# Fitting a nanobody to a bacterial anti-anti-sigma factor

This site on a bacterial anti-anti-sigma factor is a patchwork of loop, strand and helix, with greasy side chains lying among polar ones. The chemical problem is to shield the former from water without leaving the latter short of partners.

Target sequence: MGVPLIEHDRYLLVPIQSRLTDTELSELRAALLRWVREQHPRGVMIDVTLLDVLDAYAVRTLSDVGHWARLGGAPTVVVGIRSEVAQAMDRFGLAFEEVATAPNWAEGLRVLAESA

Starting nanobody: DVQLVESGGGLVNPGGSLRLSCAASGRTISNNIVGWFRQAPGKEREFVVAILPGGLTFDAVSLEGRFTISRDNAKNTVYLQINSLRPEDTAVYYCASMRVVNGQVVSSKKDYDYWGQGTLVTVSS

The predicted pose of the binder on its target:
């Protein structure tokens, strides 16, 4: 049920494996922010590599998560936005505004390290 | 059930390269986290590198990027490319896999459900 929250090198990893309902996104937000408060990760990496679409609610919810996780001490990055997804987001005027993005893990890790 | 079989180990000169294979049977591992671990004589089994279903990869920071994992889902196989081999890389290398479930730690050997028998890599001096 829901998106698994897993850990590597004290980073919180959020591998989103399929399109989430609004309820599932809301549950992810709550679980992720609880983890940040309780485990104090070095940062959060949200992996959307498997998603072929990101709608307005998903973009806003993930941006909100990034905002509040950062305030809780955990810089956050969204990784793996496919080029076709990014193009679709541009056409619909969607952008991640409160959370950083990176093409892959290595670049995401650099972003997180610079934000510390 | 998943069975994992490593291959490609052997004796290699310092500075050389080696490619290990981990072939899975029984079920596909395309939706699993797959990791490589190694165990040097007298040491604990340690994390080397892992790959997520989406292709995101992680490596142990101390290995300085010399170890690269890749996945070929059509062959149900994961590879480990080891470059710039050094004597301290001598170890038995193990492939392991686990389902993506909540609360897992990618580098924690106890979270991996399935393990291969290992393949020995020896780097001569």
């Amino acid at each position: 049920m829901g998106v698994p929250l897993i850990e590597h090198d004290r980073y919180l990893l959020v591998p989103i494996q399929s399109r989430l309902t609004d309820t599932e996104l809301s549950e992810l937000r709550a679980a992720l922010l609880r983890w940040v408060r309780e485990q104090h990760p070095r940062g959060v990496m949200i992996d959307v590599t498997l998603l072929d679409v990101l709608d307005a609610y998903a973009v806003r919810t993930l941006s909100d998560v990034g905002h509040w996780a950062r305030l809780g001490g955990a810089p956050t990055v969204v990784v793996g936005i496919r080029s076709e997804v990014a193009q679709a987001m541009d056409r619909f005027g969607l952008a991640f505004e409160e959370v950083a993005t990176a093409p892959n893990w290595a670049e995401g890790l650099r972003v997180l390290a610079e934000s510390a | 059930d998943v069975q994992l079989v490593e291959s490609g180990g052997g004796l290699v000169n310092p500075g050389g390269s080696l490619r290990l294979s981990c072939a899975a049977s029984g079920r596909t591992i395309s939706n699993n986290i797959v990791g490589w671990f190694r165990q040097a004589p007298g040491k604990e089994r340690e994390f080397v590198v892992a790959i997520l279903p989406g292709g995101l990869t992680f490596d142990a920071v101390s290995l300085e990027g010399r170890f690269t994992i890749s996945r070929d889902n059509a062959k149900n196989t994961v590879y480990l490319q080891i470059n710039s081999l050094r004597p301290e890389d001598t170890a038995v290398y193990y492939c392991a896999s686990m389902r993506v479930v909540n609360g897992q730690v990618v580098s924690s050997k106890k979270d991996y459900d399935y393990w291969g028998q290992g393949t020995l890599v020896t780097v001569s001096s």

Numbering is sequential along each chain, with no antibody scheme applied. All structures and binding outcomes here are predictions, unsupported by any laboratory measurement. Each trial makes swaps in the incumbent, the best binder so far, and is compared with it.

## Trial 1

Would Leu52Ile/Val105Arg make the binder worse or better at binding?

Worse, the prediction says, so neither swap stays. Leu52 in CDR2 grazes the target's Ile6, Pro15 and Asp47, while Val105 in CDR3 rests against its Glu7. Arginine might seem suited to glutamate, but the variant has no reliable pose, and neither swap can be blamed alone.

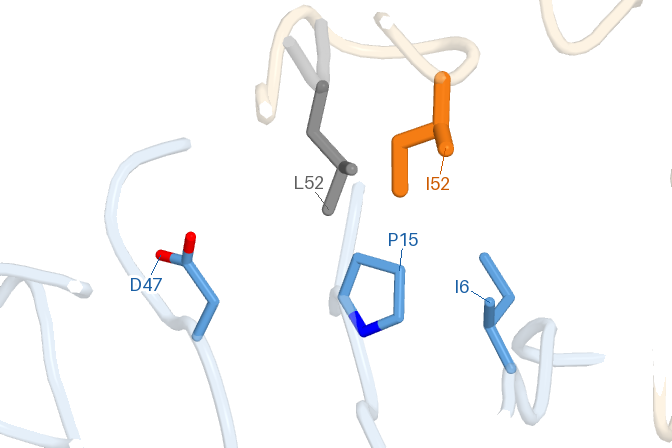
Leu52Ile beside the target's Ile6, Pro15 and Asp47, with the old side chain gray, the new one orange and target residues blue. Here and below, any dashes link polar atoms that lie close in one sampled model; the text follows the consensus of the predictions, so the two can differ.

## Trial 2

After Val106Lys, does the binder hold the target more or less avidly?

Far less avidly, by prediction. Val106 in CDR3 shares a backbone hydrogen bond with the target's Glu7 and touches its His8. The variant finds no convincing pose, perhaps because a long, charged lysine fits poorly where compact valine lies along a strand.

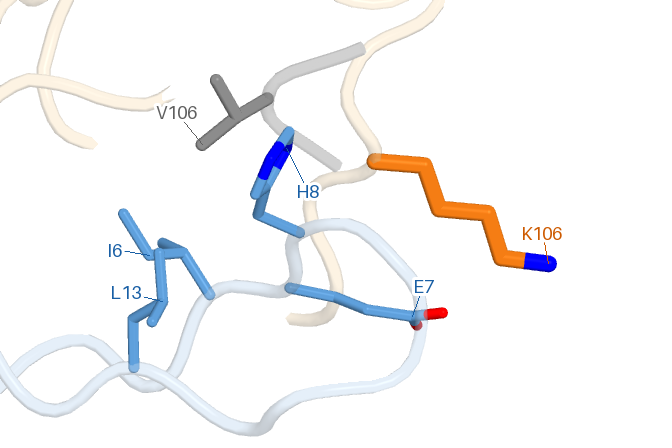
Val106Lys laid onto the earlier pose, near the target's Ile6, Glu7, His8 and Leu13.

## Trial 3

Is Ser108Leu a gain-of-affinity swap?

Yes, predicted affinity improves, and this becomes the incumbent. Ser108 in CDR3 has no lasting contact, whereas leucine meets the target's Ile6. The pose shifts: three CDR3 hydrogen bonds go, while binder residues Leu52, Pro53 and Asn102 gain packing against the target's Pro15, Gln17 and Gly2, respectively. Added nonpolar contact may outweigh the lost bonds.

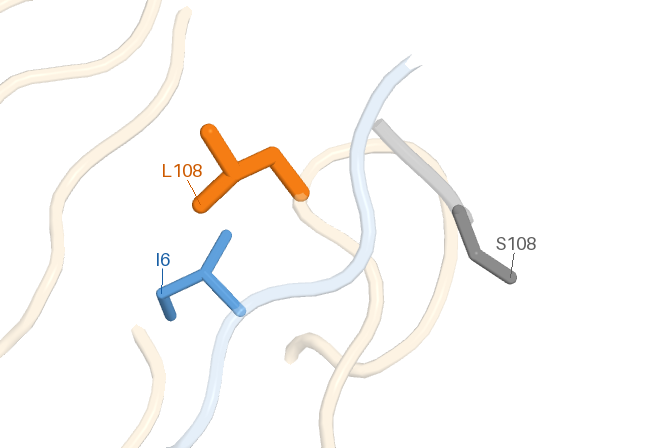
Ser108Leu by the target's Ile6, with the old binder laid onto the new pose.

## Trial 4

Suppose someone swaps in Phe58Tyr/Ser107Asn. Is that an upgrade?

Yes, a predicted upgrade, and both swaps carry forward. In CDR2, Tyr58 keeps phenylalanine's contacts with the target's Leu13 and Trp105, adds Pro15, and touches and hydrogen-bonds to Asp47. Position 107 in CDR3 only brushes the target's Glu7 either way. The new hydroxyl is a plausible cause, though this trial cannot separate the swaps.

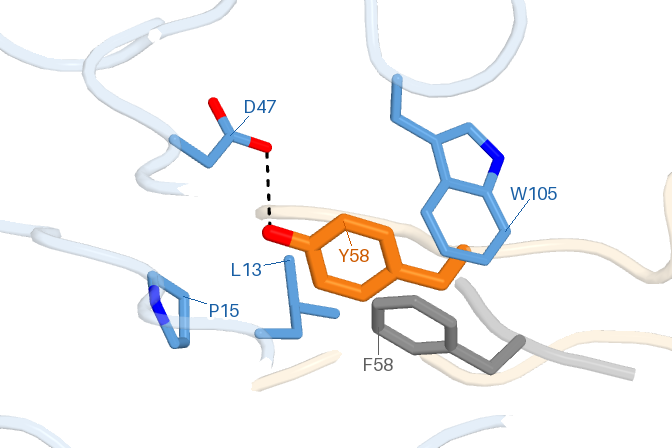
Phe58Tyr among the target's Leu13, Pro15, Asp47 and Trp105.

## Trial 5

With Asn102Phe, does the binder become less sticky?

No, it is modelled as about equally sticky, and the incumbent stands. This CDR3 position trades a hydrogen bond to the backbone of the target's Met1 for packing against Gly2 and Val3. The binder's Asp59 also gains a backbone hydrogen bond to the target's Trp105. Gains and losses apparently cancel.

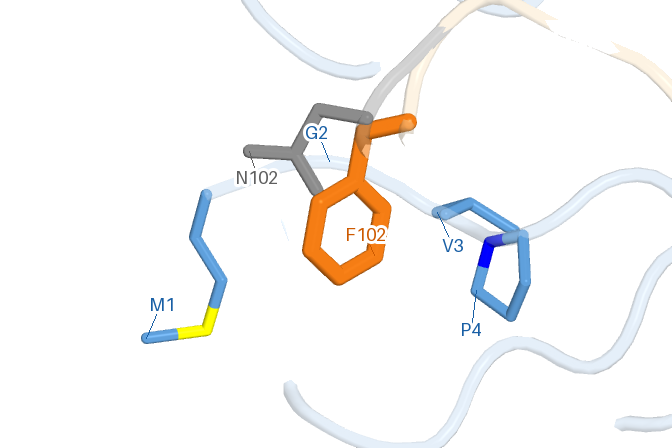
Asn102Phe beside the target's Met1, Gly2, Val3 and Pro4.

## Trial 6

Should I expect Val105Thr to boost binding?

No, expect little change, so valine stays. The binder's Val105 now touches the target's Leu5, Ile6, Glu7 and Trp35, and threonine retains Leu5 and Trp35. Its similar branched shape may preserve the packing that matters.

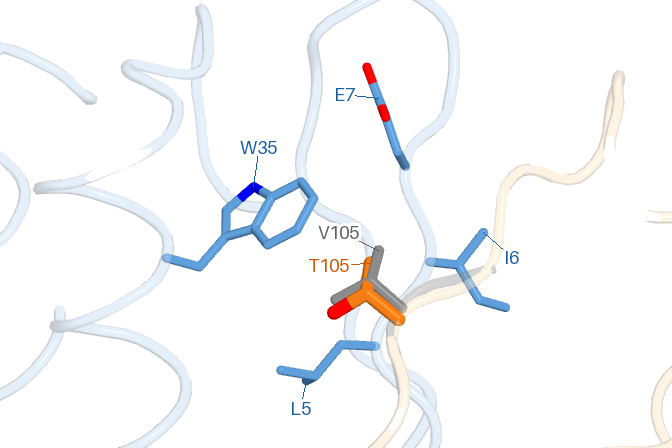
Val105Thr near the target's Leu5, Ile6, Glu7 and Trp35.

## Trial 7

Would Leu108Ser make binding worse or better?

Better, as computed, making this the incumbent. Restoring serine gives up leucine's contact with the target's Ile6, and the pose shifts again. The binder's Tyr58 takes up Ile6 and now hydrogen-bonds to the target's His8. Binder residues Ile33 and Leu56 gain the target's Pro4 and Trp105, respectively. Leucine's value evidently depends on context, and may have lapsed with the arrival of Tyr58 and Asn107.

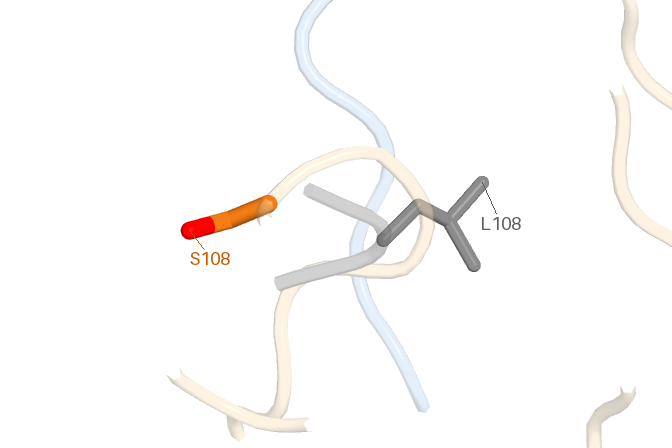
Leu108Ser, with the old binder laid onto the new pose and no target residue close enough to draw.

## Trial 8

After Leu52Asn, is the target bound more or less avidly?

Much less avidly, the prediction suggests. The binder's Leu52 lies against the target's Pro15 and Gln17, while the variant has no dependable pose. Asparagine is similar in size but polar, and probably makes a poor cover for the proline ring.

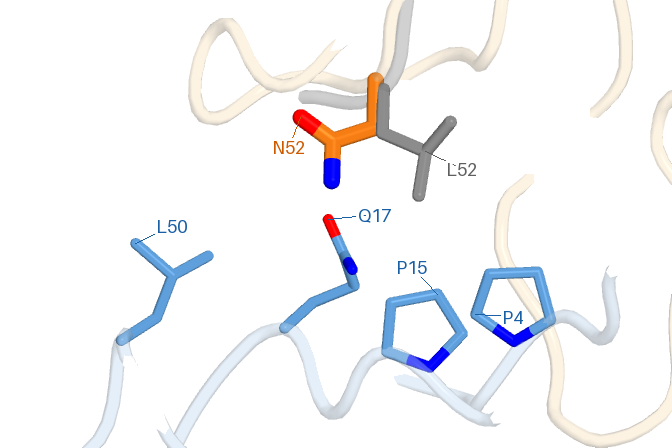
Leu52Asn laid onto the earlier pose, near the target's Pro4, Pro15, Gln17 and Leu50.

## Trial 9

Does Pro53Ile/Tyr58Gly bring a gain in affinity?

No, predicted affinity falls sharply. In CDR2, Pro53 merely skims the target's Gln17, but Tyr58 packs against its Ile6, His8 and Trp105. No trustworthy pose emerges. Losing the ring could explain this, although replacing proline may also loosen the loop.

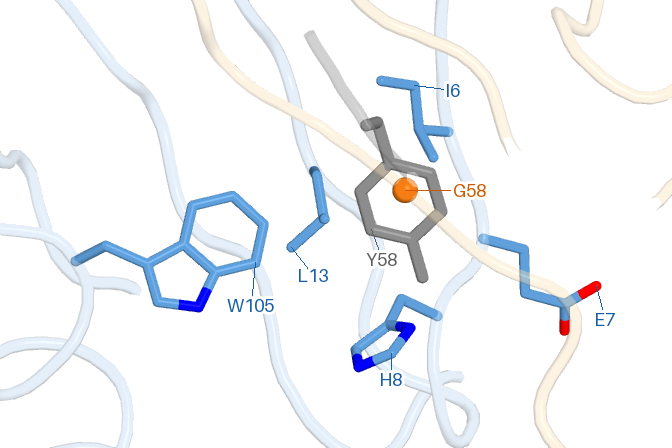
Tyr58Gly by the target's Ile6, Glu7, His8, Leu13 and Trp105.

## Trial 10

Suppose Ile33Leu/Val101Ile goes in. Is that an upgrade?

No, a predicted downgrade. Position 33 in CDR1 still touches the target's Pro4, and position 101 in CDR3 remains marginal. Nearby, the binder's Val100 and Asn102 lose their packing against the target's Met1 and Gly2, hinting at a poorer fit around the target's N-terminus.

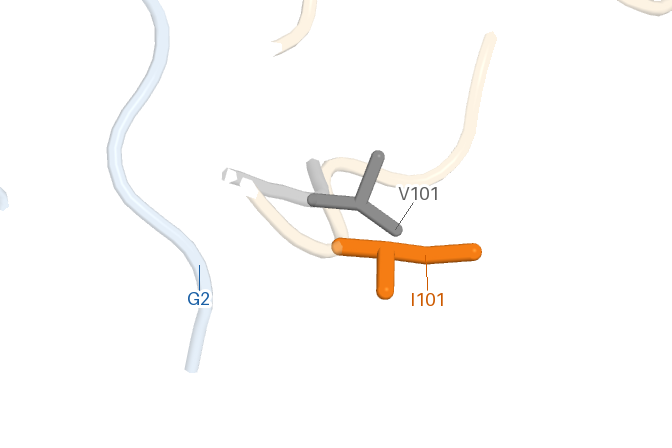
Val101Ile near the target's Gly2.

## Trial 11

Does Tyr58Phe leave the binder less sticky?

Yes, far less sticky in the model. Phenylalanine still meets the target's Ile6 and Trp105, but loses both the packing and the hydrogen bond with His8. Only a hydroxyl has been removed, so that group appears important in this pose.

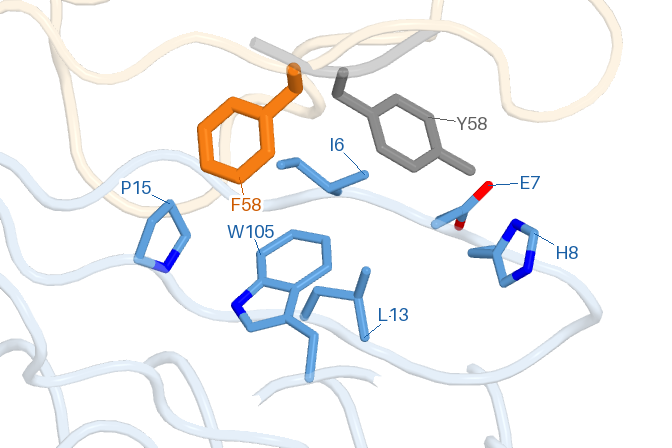
Tyr58Phe among the target's Ile6, His8, Leu13, Pro15 and Trp105.

## Trial 12

Should I expect a boost from Leu56Phe/Tyr58Phe?

No, expect a steep decline. In CDR2, Phe56 keeps leucine's contacts with the target's Pro15 and Trp105 and adds Ile6. Phe58 retains all of tyrosine's packing partners but cannot hydrogen-bond to the target's His8. Extra aromatic surface does not seem to replace that bond.

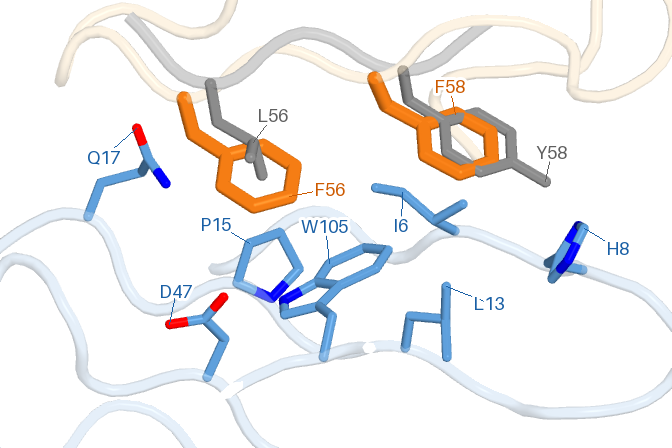
Leu56Phe/Tyr58Phe with the target's Ile6, His8, Pro15 and Trp105.

## Trial 13

Would Tyr58Glu make binding worse or better?

Far worse, by prediction, with no credible pose. Glutamate could in principle hydrogen-bond to the target's His8, but it offers a charge where tyrosine's ring covers Ile6 and Trp105, which is probably costly.

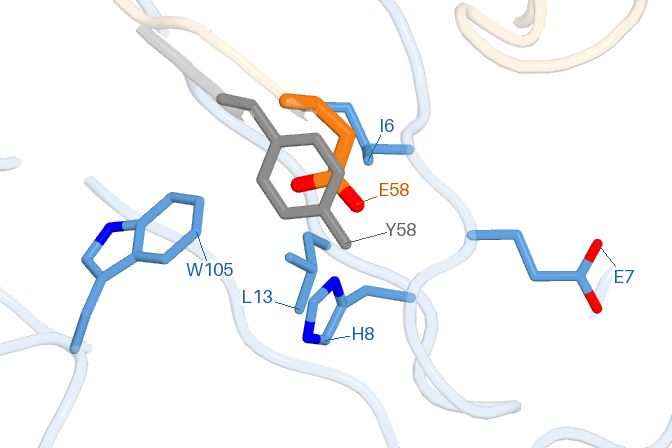
Tyr58Glu near the target's Ile6, Glu7, His8, Leu13 and Trp105.

## Trial 14

With Ile33Leu alone, does the binder hold on more or less avidly?

Less avidly, as modelled, so this swap needs no help from Val101Ile to hurt. Leucine still touches the target's Pro4. Despite gains elsewhere, binder residues Leu56, Tyr58 and Val100 lose packing against the target's Trp105, His8 and Met1, respectively. Isoleucine's branching may seat the loops better.

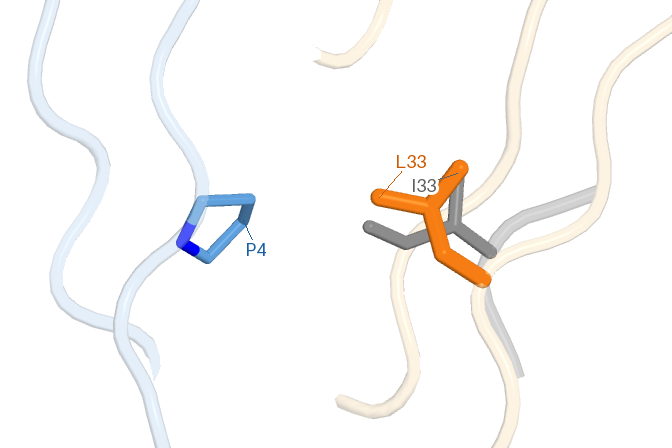
Ile33Leu beside the target's Pro4.

## Trial 15

Is Tyr58His a gain-of-affinity swap?

No, computed affinity drops greatly. Histidine touches the target's Ile6 and His8 but loses Trp105 and the hydrogen bond. Though aromatic and polar, it seems too short to do both of tyrosine's jobs.

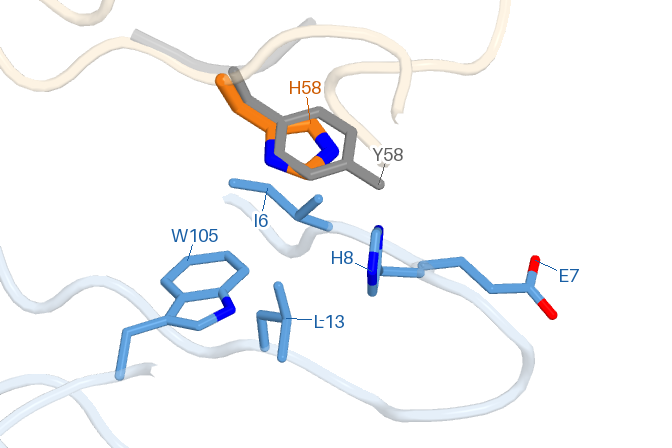
Tyr58His among the target's Ile6, Glu7, His8, Leu13 and Trp105.

## Trial 16

Suppose someone swaps in Gly103Ile. Is that an upgrade?

No, a large predicted downgrade. Gly103 in CDR3 shares a backbone hydrogen bond with the target's Val3. Isoleucine loses it and instead reaches the target's Leu5 and Trp35, while the binder's Leu56 and Tyr58 lose packing against the target's Trp105 and His8. The loop may need glycine's small size or backbone freedom.

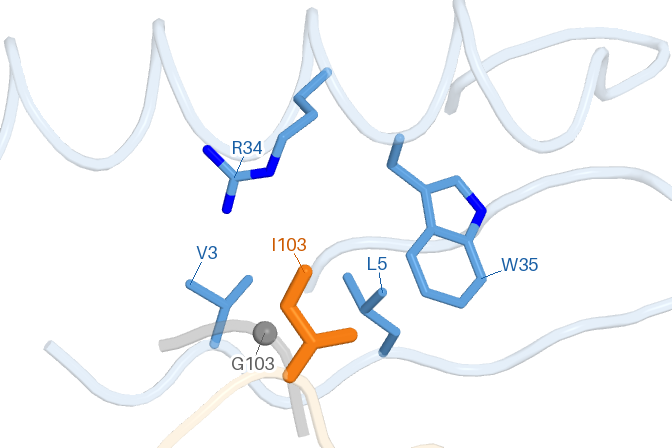
Gly103Ile near the target's Val3, Leu5, Arg34 and Trp35.

## Trial 17

With Tyr58Asn, does the binder become less sticky?

No, it is predicted to be about as sticky, and the incumbent stands. The binder adopts a different pose, in which Asn58 touches only the target's Trp105. The contacts do not explain the tie, but tyrosine's importance may be specific to the incumbent's pose.

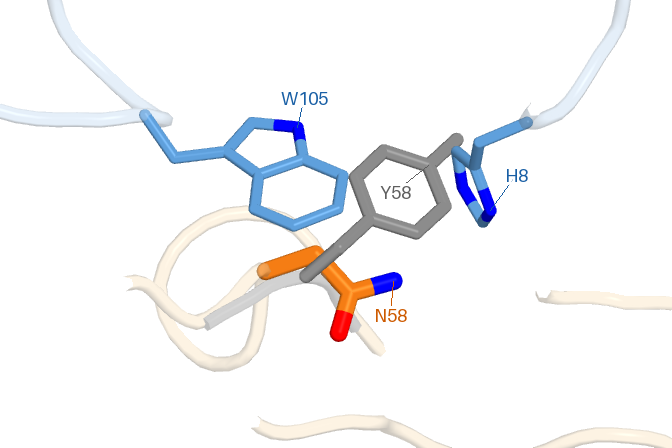
Tyr58Asn by the target's His8 and Trp105, with the old binder laid onto the new pose.

## What the target wants

The best design comes from trial 7 and differs from the start only by Phe58Tyr/Ser107Asn. It is predicted to bind far better, with moderate confidence in the interface.

Final nanobody: DVQLVESGGGLVNPGGSLRLSCAASGRTISNNIVGWFRQAPGKEREFVVAILPGGLTYDAVSLEGRFTISRDNAKNTVYLQINSLRPEDTAVYYCASMRVVNGQVVNSKKDYDYWGQGTLVTVSS

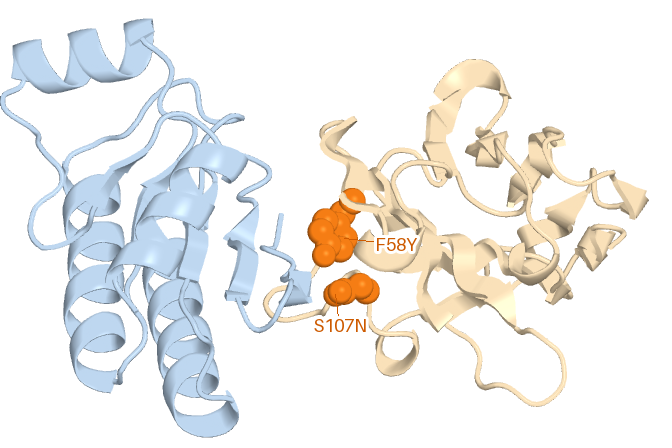
The final complex, with the target pale blue, the binder pale orange and side chains that differ from the start as orange spheres.

The predictions favor a CDR3 that follows the target's N-terminal stretch, with binder residues 102, 103, 104, 106 and 107 hydrogen-bonding to the backbone of Val3, Leu5 and Glu7. This loop does best with glycine at 103, compact valine at 106 and, in this setting, serine at 108. Phenylalanine at 102 and threonine at 105 are tolerated in the earlier pose.

Elsewhere, the predictions favor Ile33 against the target's Pro4, and nonpolar Leu52 and Leu56 over its Pro15. In this pose, binder position 58 wants tyrosine, combining a ring against the target's Ile6 and Trp105 with a hydrogen bond to His8. They disfavor phenylalanine, histidine or glutamate there, along with leucine at 33, asparagine at 52, isoleucine at 103 and lysine at 106.